Researcher: The target is a stress protein from Bacillaceae, and the binder is a nanobody.

Target: MNFCSNKYKNYPWQHIVFFKFNEKSTNEYEQCLLDVLLSFKKTIPGIIELTAAFNDTDELDRIQGFRLGLQIIFENKQSLIEYAMNPNHLYFQKQLGPVFENAIVVDYPLKYEKKK

Starting nanobody: EVQLVESGGGTVQPGGSLRLSCEVSGTISRIFRMGWDRQAPGKQRELVATIYRDGIAYYADSVKGRFAISRDKDKNTVYLEMNNLKPEDTAVYYCDVVTIDRRRREADDSWGQGTQVTVSS

In silico complex, binder last:
């Protein structure tokens, strides 16, 4: 077995993003951005699961200004790669630009097999 | 739910023009985007054009500069103006609508029955 090979390309992949918005943003604009994220499930191929919502934590001192979360499980790494260039994702990036301050992105494969 | 009725298909010669229409009824206040896909015999369905709630449009490279998507907000109708038609544009054209339910945090899609466009001499 070659552990340096592309064995991860067949596993589902978790994609997690938290967004921080600048002072030009409004609550309604951020709701419109959430609508775009929710649309991905029906418009972008290869998505197994998608959740998106505003930050609702009681840990207010740990928010660090990040108000919107996105979580996607893709069928495989290739689906995650193709997502970046999908028209609906590019539309989101265009709408995000004017109000964007920062984001945190976490990607990792879901390697657990439970069939033993 | 939403209902979609497509019209405007037909047969034209190469270089000709057609205008497709898709009238949408039902729960229209949650429409996020509207669009057109097409499927030629033996090929996979492909995106042709889409228009978002704010009027921004996207086009497939194969139709860019020849097709124009637009909507009439008063009638909840989306149009596809197809110019300089080519034989490879021959397909069944499907209207689609994506809606957002903010309470459920979910998207839904709806499709029309399709309208045939044939480009032949």
């Amino acid at each position: 077995m070659n552990f340096c090979s592309n064995k991860y390309k067949n596993y589902p992949w978790q994609h997690i993003v938290f967004f921080k918005f600048n002072e030009k943003s409004t609550n309604e604009y951020e709701q419109c951005l959430l609508d775009v994220l929710l649309s991905f499930k029906k418009t972008i191929p290869g998505i197994i699961e998608l959740t998106a919502a505003f930050n609702d934590t009681d840990e207010l001192d740990r928010i660090q200004g990040f108000r919107l979360g996105l979580q996607i499980i893709f069928e495989n790494k290739q689906s995650l790669i193709e997502y970046a260039m999908n028209p609906n994702h590019l539309y989101f990036q265009k709408q995000l630009g004017p109000v964007f301050e920062n984001a945190i992105v976490v990607d990792y494969p879901l390697k657990y097999e439970k069939k033993k | 739910e939403v209902q979609l009725v497509e019209s405007g298909g037909g047969t034209v010669q190469p270089g000709g023009s057609l205008r497709l229409s898709c009238e949408v009824s039902g729960t229209i206040s949650r429409i996020f985007r509207m669009g057109w896909d097409r499927q030629a015999p033996g090929k996979q369905r492909e995106l042709v054009a889409t228009i978002y709630r704010d009027g921004i449009a996207y086009y497939a490279d194969s139709v860019k500069g020849r097709f124009a998507i637009s909507r009439d907000k008063d009638k909840n109708t989306v149009y596809l103006e197809m110019n300089n038609l080519k034989p490879e544009d021959t397909a069944v054209y499907y209207c689609d609508v994506v809606t957002i339910d903010r309470r459920r945090r979910e998207a839904d899609d709806s499709w029309g029955q399709g309208t045939q466009v044939t480009v032949s001499s």

Where does it sit?

Modeller: Mainly against helices, along target residues E28 to T43 and around P87, N88 and Y91. Numbering is sequential along each chain, with no antibody scheme. All structures and changes in binding here are computed, not measured. Each variant mutates the incumbent, the best nanobody so far, and is compared with it.

Researcher: Take R to N at position 105, in CDR3. The arginine lies against target L38 and A53.

Modeller: That ranks worse, so the starting design stays. N105 keeps L38 but not A53, and binder A107 loses target K42. In this setting, the shorter side chain seems to cover less surface.

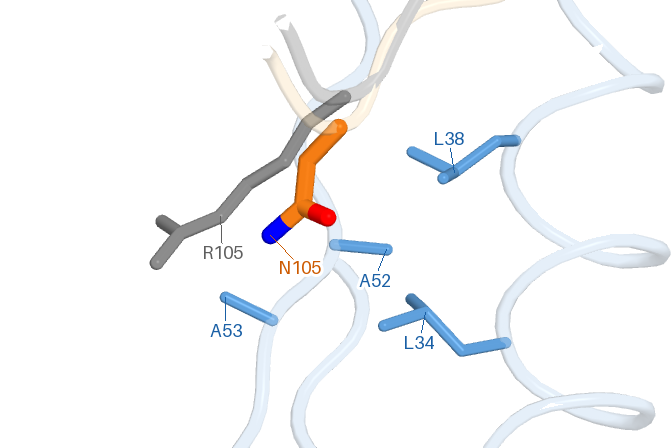
R to N at 105 near target L38 and A53, with the old side chain gray, the new one orange and target residues blue. Each close-up shows one of several predicted models, with close polar atoms joined by dashes; only those that persist from model to model count as bonds in the text.

Researcher: What about F to L at 32, I to V at 100 and A to P at 107? F32, in CDR1, touches target D35, V36 and S39; I100 touches D35, L38 and S39; A107 touches K42.

Modeller: A large predicted loss, with no reliable placement on the target. Smaller side chains may loosen the packing, or proline may distort CDR3.

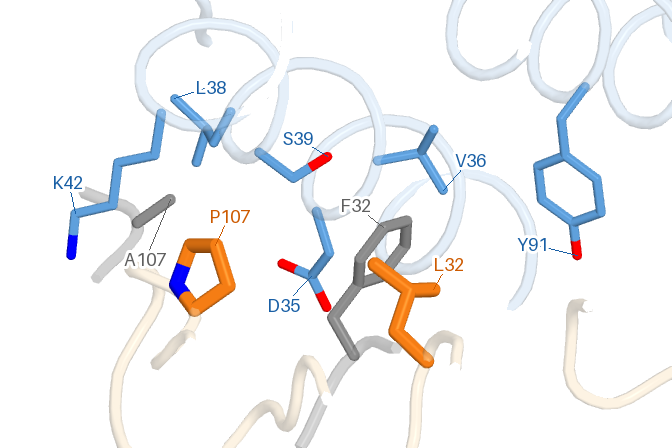
F to L at 32 and A to P at 107, with target D35, V36, S39 and K42.

Researcher: Suppose we pair R to K at 53, in CDR2, with A to E at 107. R53 only grazes target D35, while A107 rests on K42.

Modeller: The pair ranks far worse. Glutamate beside lysine sounds attractive, but no dependable complex emerges to show a salt bridge or which mutation costs more.

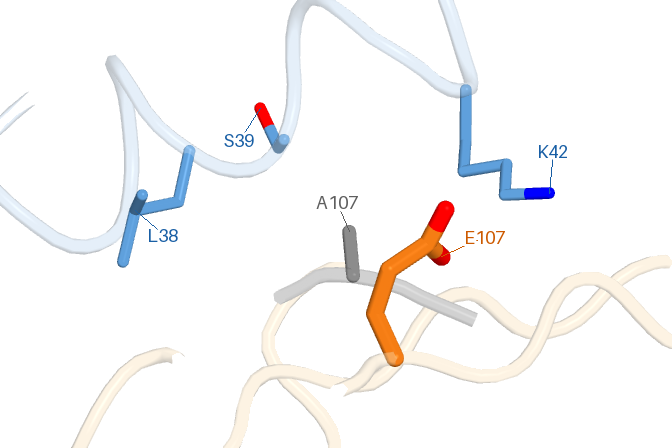
A to E at 107 near target K42, overlaid on the incumbent's pose.

Researcher: How about R to H at 33, Y to L at 58 and R to V at 105? These touch target T43, P87, and L38 with A53, respectively.

Modeller: They are expected to reduce affinity sharply, and the pose is uncertain. Aromatic rings pack well against proline, so losing Y58 might matter, but it isn't tested alone.

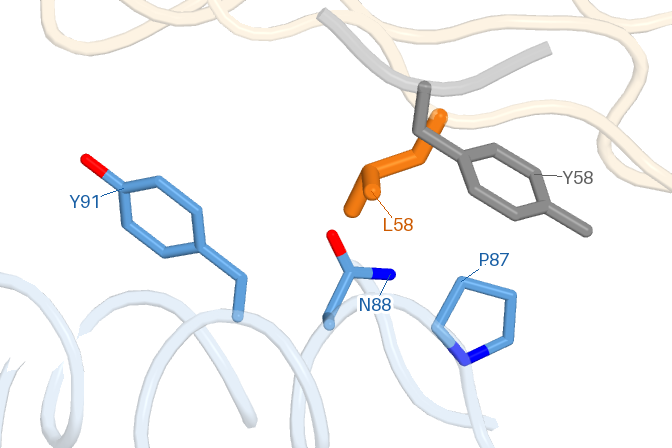
Y to L at 58, with target P87, N88 and Y91.

Researcher: Consider F to Y at 32 with R to Q at 102. F32 covers target D35, V36 and S39. R102, in CDR3, forms salt bridges with target E28 and D35 and lies against Q31 and D35.

Modeller: The predicted loss is large, with no convincing pose. Glutamine removes the charge facing those acids, a plausible cause, though the added hydroxyl at 32 could contribute.

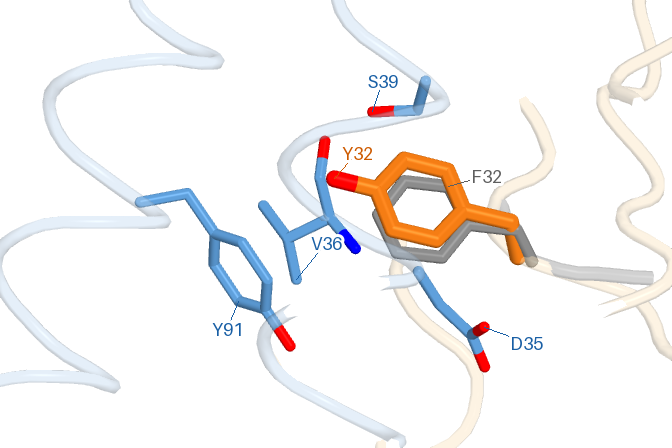
F to Y at 32 near target D35, V36 and S39, overlaid on the incumbent's pose.

Researcher: And D to I at 54 alone? That CDR2 aspartate touches target Y91 and hydrogen-bonds to it.

Modeller: It ranks worse. Isoleucine still touches Y91 but cannot make the hydrogen bond, which likely matters. Binder R30 gains a salt bridge to target D35 and binder F32 reaches Y91, while binder I56 leaves target K94 and R102 stops packing against D35.

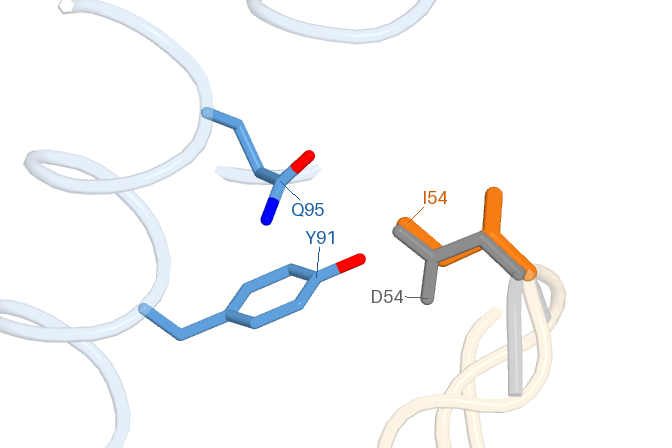
D to I at 54, with target Y91 and Q95.

Researcher: What does R to K at 102 do? The arginine pairs with target E28 and D35 and touches Q31.

Modeller: It is expected to reduce affinity greatly, leaving no trustworthy pose. Charge alone is apparently insufficient. Arginine reaches farther, and its flat guanidinium group offers more ways to hydrogen-bond to carboxylates.

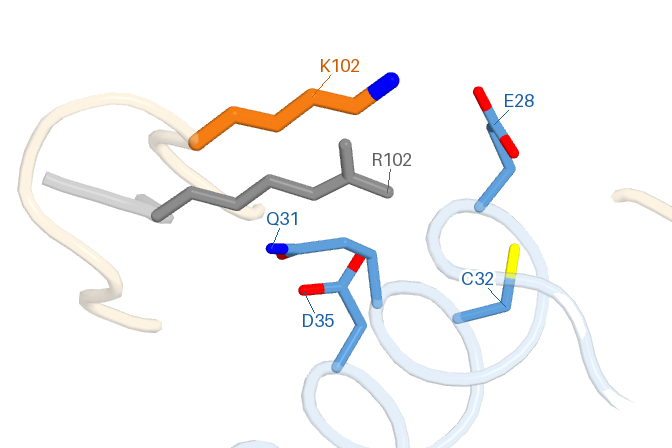
R to K at 102, with target E28, Q31 and D35.

Researcher: Take Y to N at 52 with R to F at 102. Binder Y52, in CDR2, hydrogen-bonds to target N88 and leans on Y91; R102 engages E28 and D35.

Modeller: This variant ranks far worse and has no clear placement. Phenylalanine cannot form salt bridges and asparagine has no ring, so both patches may suffer.

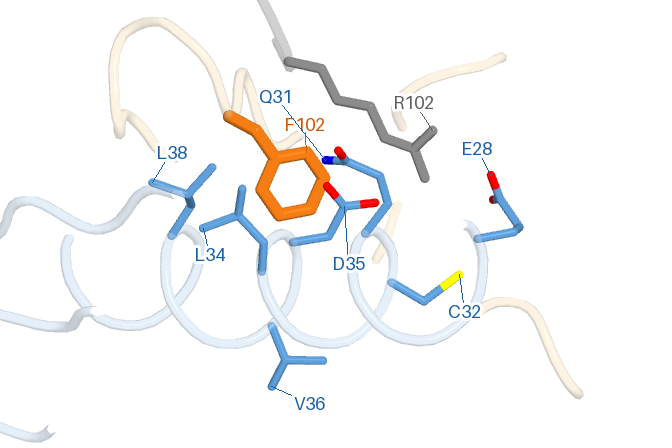
R to F at 102 near target E28, Q31 and D35, overlaid on the incumbent's pose.

Researcher: What about Y to H at 52 and Y to Q at 58? Those tyrosines meet target N88 and Y91, and P87, respectively.

Modeller: A large predicted loss, and the complex is unresolved. With R102 intact, this suggests that at least one tyrosine matters too, perhaps for its broad ring.

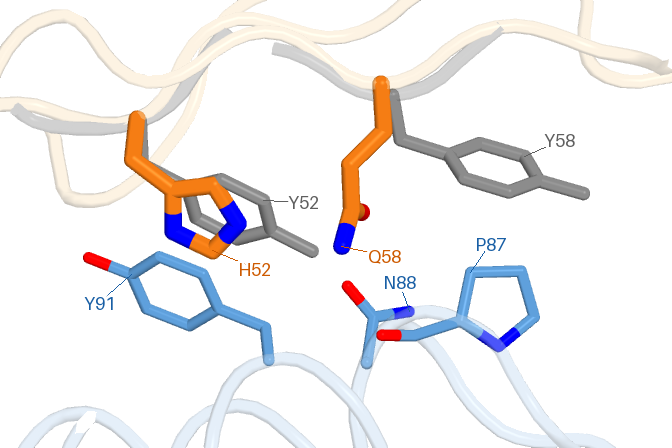
Y to H at 52 and Y to Q at 58 near target P87, N88 and Y91, overlaid on the incumbent's pose.

Researcher: Suppose we combine D to N at 54 and R to Y at 102, where the originals bond to target Y91 and to E28 and D35.

Modeller: They rank far worse, without a credible pose. Asparagine can still hydrogen-bond, so I suspect the lost arginine, but the two aren't separated.

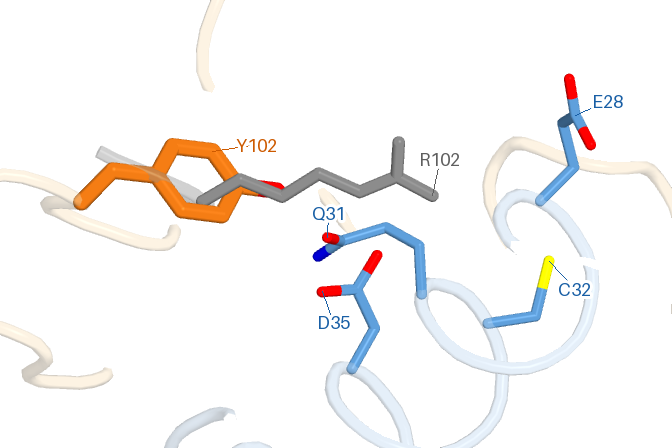
R to Y at 102, with target E28, Q31 and D35.

Researcher: Within CDR3, consider R to F at 102, E to K at 106 and D to S at 108. R102 pairs with target E28 and D35; E106 only brushes target L38, and D108 skims K42.

Modeller: Expect much reduced affinity, with the placement in doubt. Losing R102 could suffice, so this says little about 106 or 108.

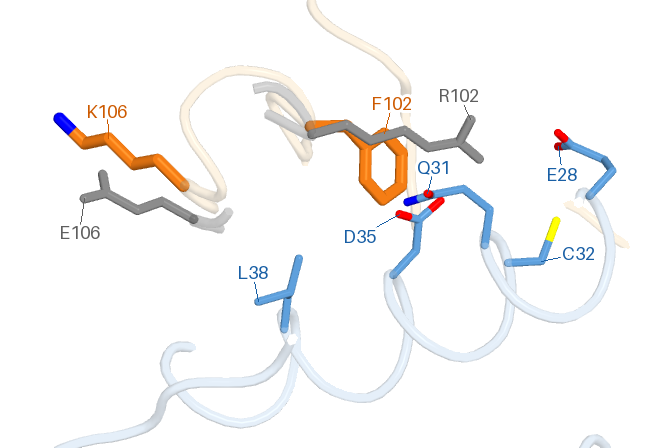
R to F at 102 and E to K at 106 near target E28, D35 and L38, overlaid on the incumbent's pose.

Researcher: How about D to F at 54 and I to R at 100? D54 bonds to target Y91, and I100 sits against D35, L38 and S39.

Modeller: The predicted loss is large, and no pose is reliable. Phenylalanine forfeits the hydrogen bond, and arginine may be too long and polar beside L38, despite the nearby acid.

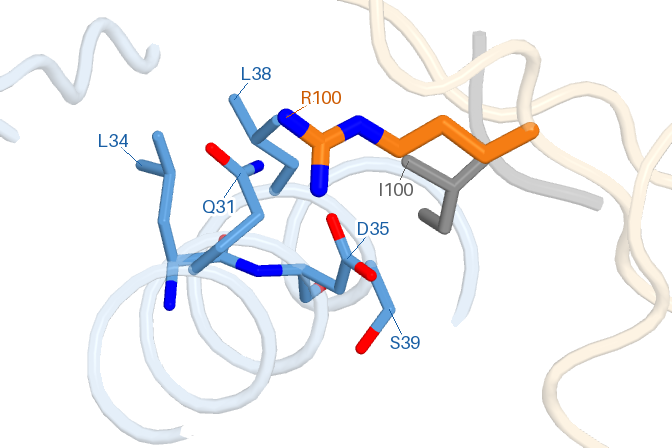
I to R at 100 near target D35, L38 and S39, overlaid on the incumbent's pose.

Researcher: Take F to L at 32 with Y to I at 52. F32 contacts target D35, V36 and S39; Y52 contacts N88 and Y91.

Modeller: That ranks far worse, with no settled complex. Isoleucine cannot hydrogen-bond to N88, a possible reason, though leucine's share is unknown.

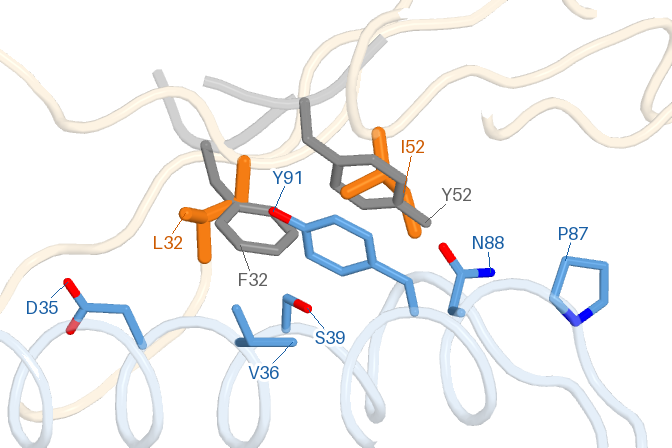
F to L at 32 and Y to I at 52, with target V36, N88 and Y91.

Researcher: What of I to F at 100, R to G at 102 and A to P at 107? The originals touch target D35, L38 and S39; E28, Q31 and D35; and K42.

Modeller: Together they give a large predicted loss and an uncertain pose. Glycine removes the salt-bridging side chain, while added bulk and a proline could also reshape the loop.

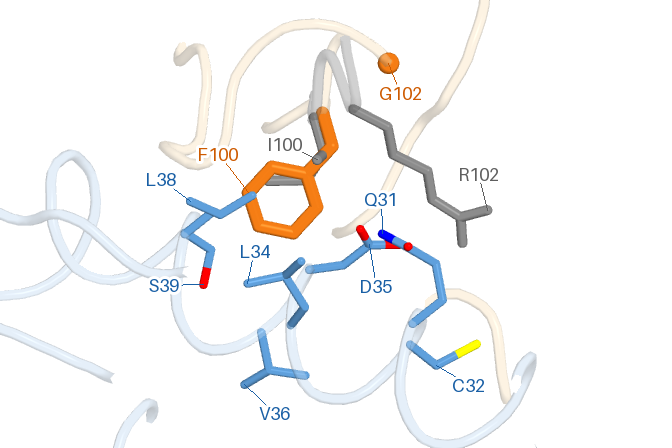
I to F at 100 and R to G at 102 near target D35 and L38, overlaid on the incumbent's pose.

Researcher: Consider F to I at 32 and I to V at 56. F32 touches target D35, V36 and S39; I56, in CDR2, touches Y91 and K94.

Modeller: This ranks better and becomes the incumbent. I32 keeps D35 and V36, and V56 keeps Y91. Binder R30 gains a salt bridge to target D35, while A107 leaves K42. Smaller side chains may let the loops settle differently, but neither mutation is isolated, and that bridge also appears in the worse-ranked variant with isoleucine at 54.

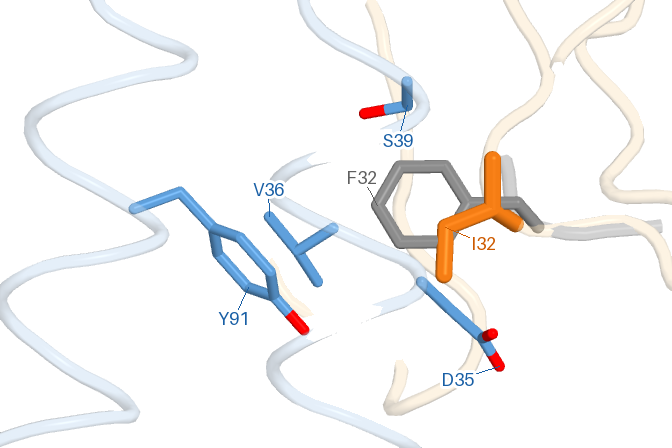
F to I at 32, with target D35, V36 and S39.

Researcher: On that incumbent, what about R to F at 53? The arginine has no consistent contact with the target.

Modeller: It is expected to enhance affinity and is carried forward. F53 packs against target C32. A hydrophobic ring probably suits that fairly nonpolar side chain better than a flexible, charged arginine.

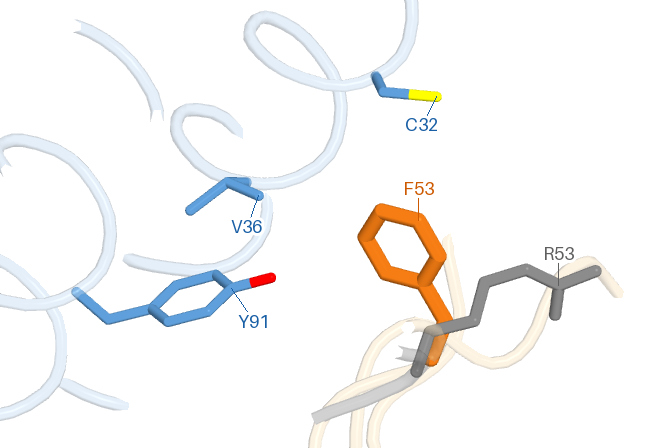
R to F at 53, with target C32, V36 and Y91.

Researcher: Now take R to L at 33, R to N at 105 and D to L at 109. Here R33 touches target T43 and hydrogen-bonds to N88, R105 touches L38 and A53, and D109 touches K42.

Modeller: A predicted gain, so all three are kept. L33 retains T43, and L109 lies against K42, perhaps suiting the threonine methyl and lysine's hydrocarbon stem. N105 touches L38 and hydrogen-bonds to the backbone of target A52. Binder V98 trades target T43 for K42, and R102 loses its packing on D35 but keeps that salt bridge. Asparagine at 105 ranks worse alone in the starting design, so either context changes its effect or the leucines outweigh it.

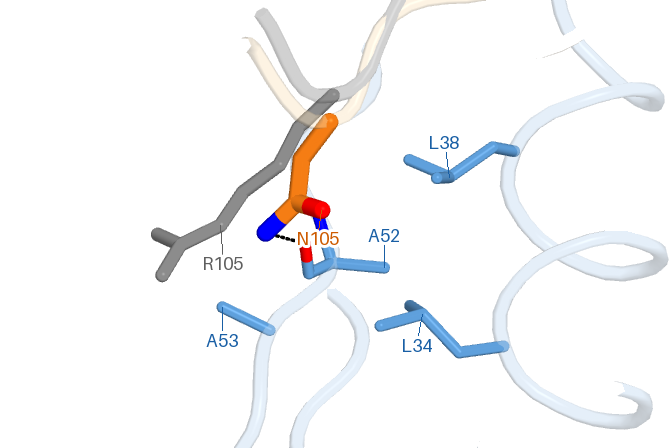
R to N at 105, with target L38, A52 and A53.

Researcher: Which design is best overall?

Modeller: That one, which ranks far better than the start and has a confidently predicted interface. It carries I32, L33, F53, V56, N105 and L109.

Final nanobody: EVQLVESGGGTVQPGGSLRLSCEVSGTISRIILMGWDRQAPGKQRELVATIYFDGVAYYADSVKGRFAISRDKDKNTVYLEMNNLKPEDTAVYYCDVVTIDRRRNEADLSWGQGTQVTVSS

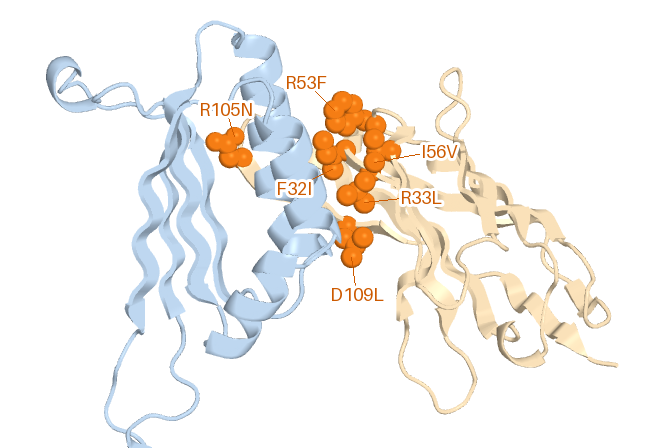
The final complex, with the target pale blue, the binder pale orange and side chains that differ from the start as orange spheres.

Researcher: What does this target want from a binder?

Modeller: The predictions favor arginine at binder 102, which ends up paired with target D35, as does binder R30. Around target P87, N88 and Y91, they favor a hydrogen-bonding aspartate at binder 54 and, on evidence from combined mutations, tyrosines at 52 and 58.

Elsewhere the best design uses hydrophobic side chains: F53 on target C32, I32 on V36, I100 on L38, V56 on Y91, L33 on T43, and V98 and L109 on K42. Its N105 bonds to the target backbone. Of these, only F53 has a predicted gain of its own.

Avoid replacing R102, even with lysine, or giving up the hydrogen bond at 54. Be cautious about swapping those tyrosines, changing I100 or putting proline at 107, although those predicted losses all come with other mutations.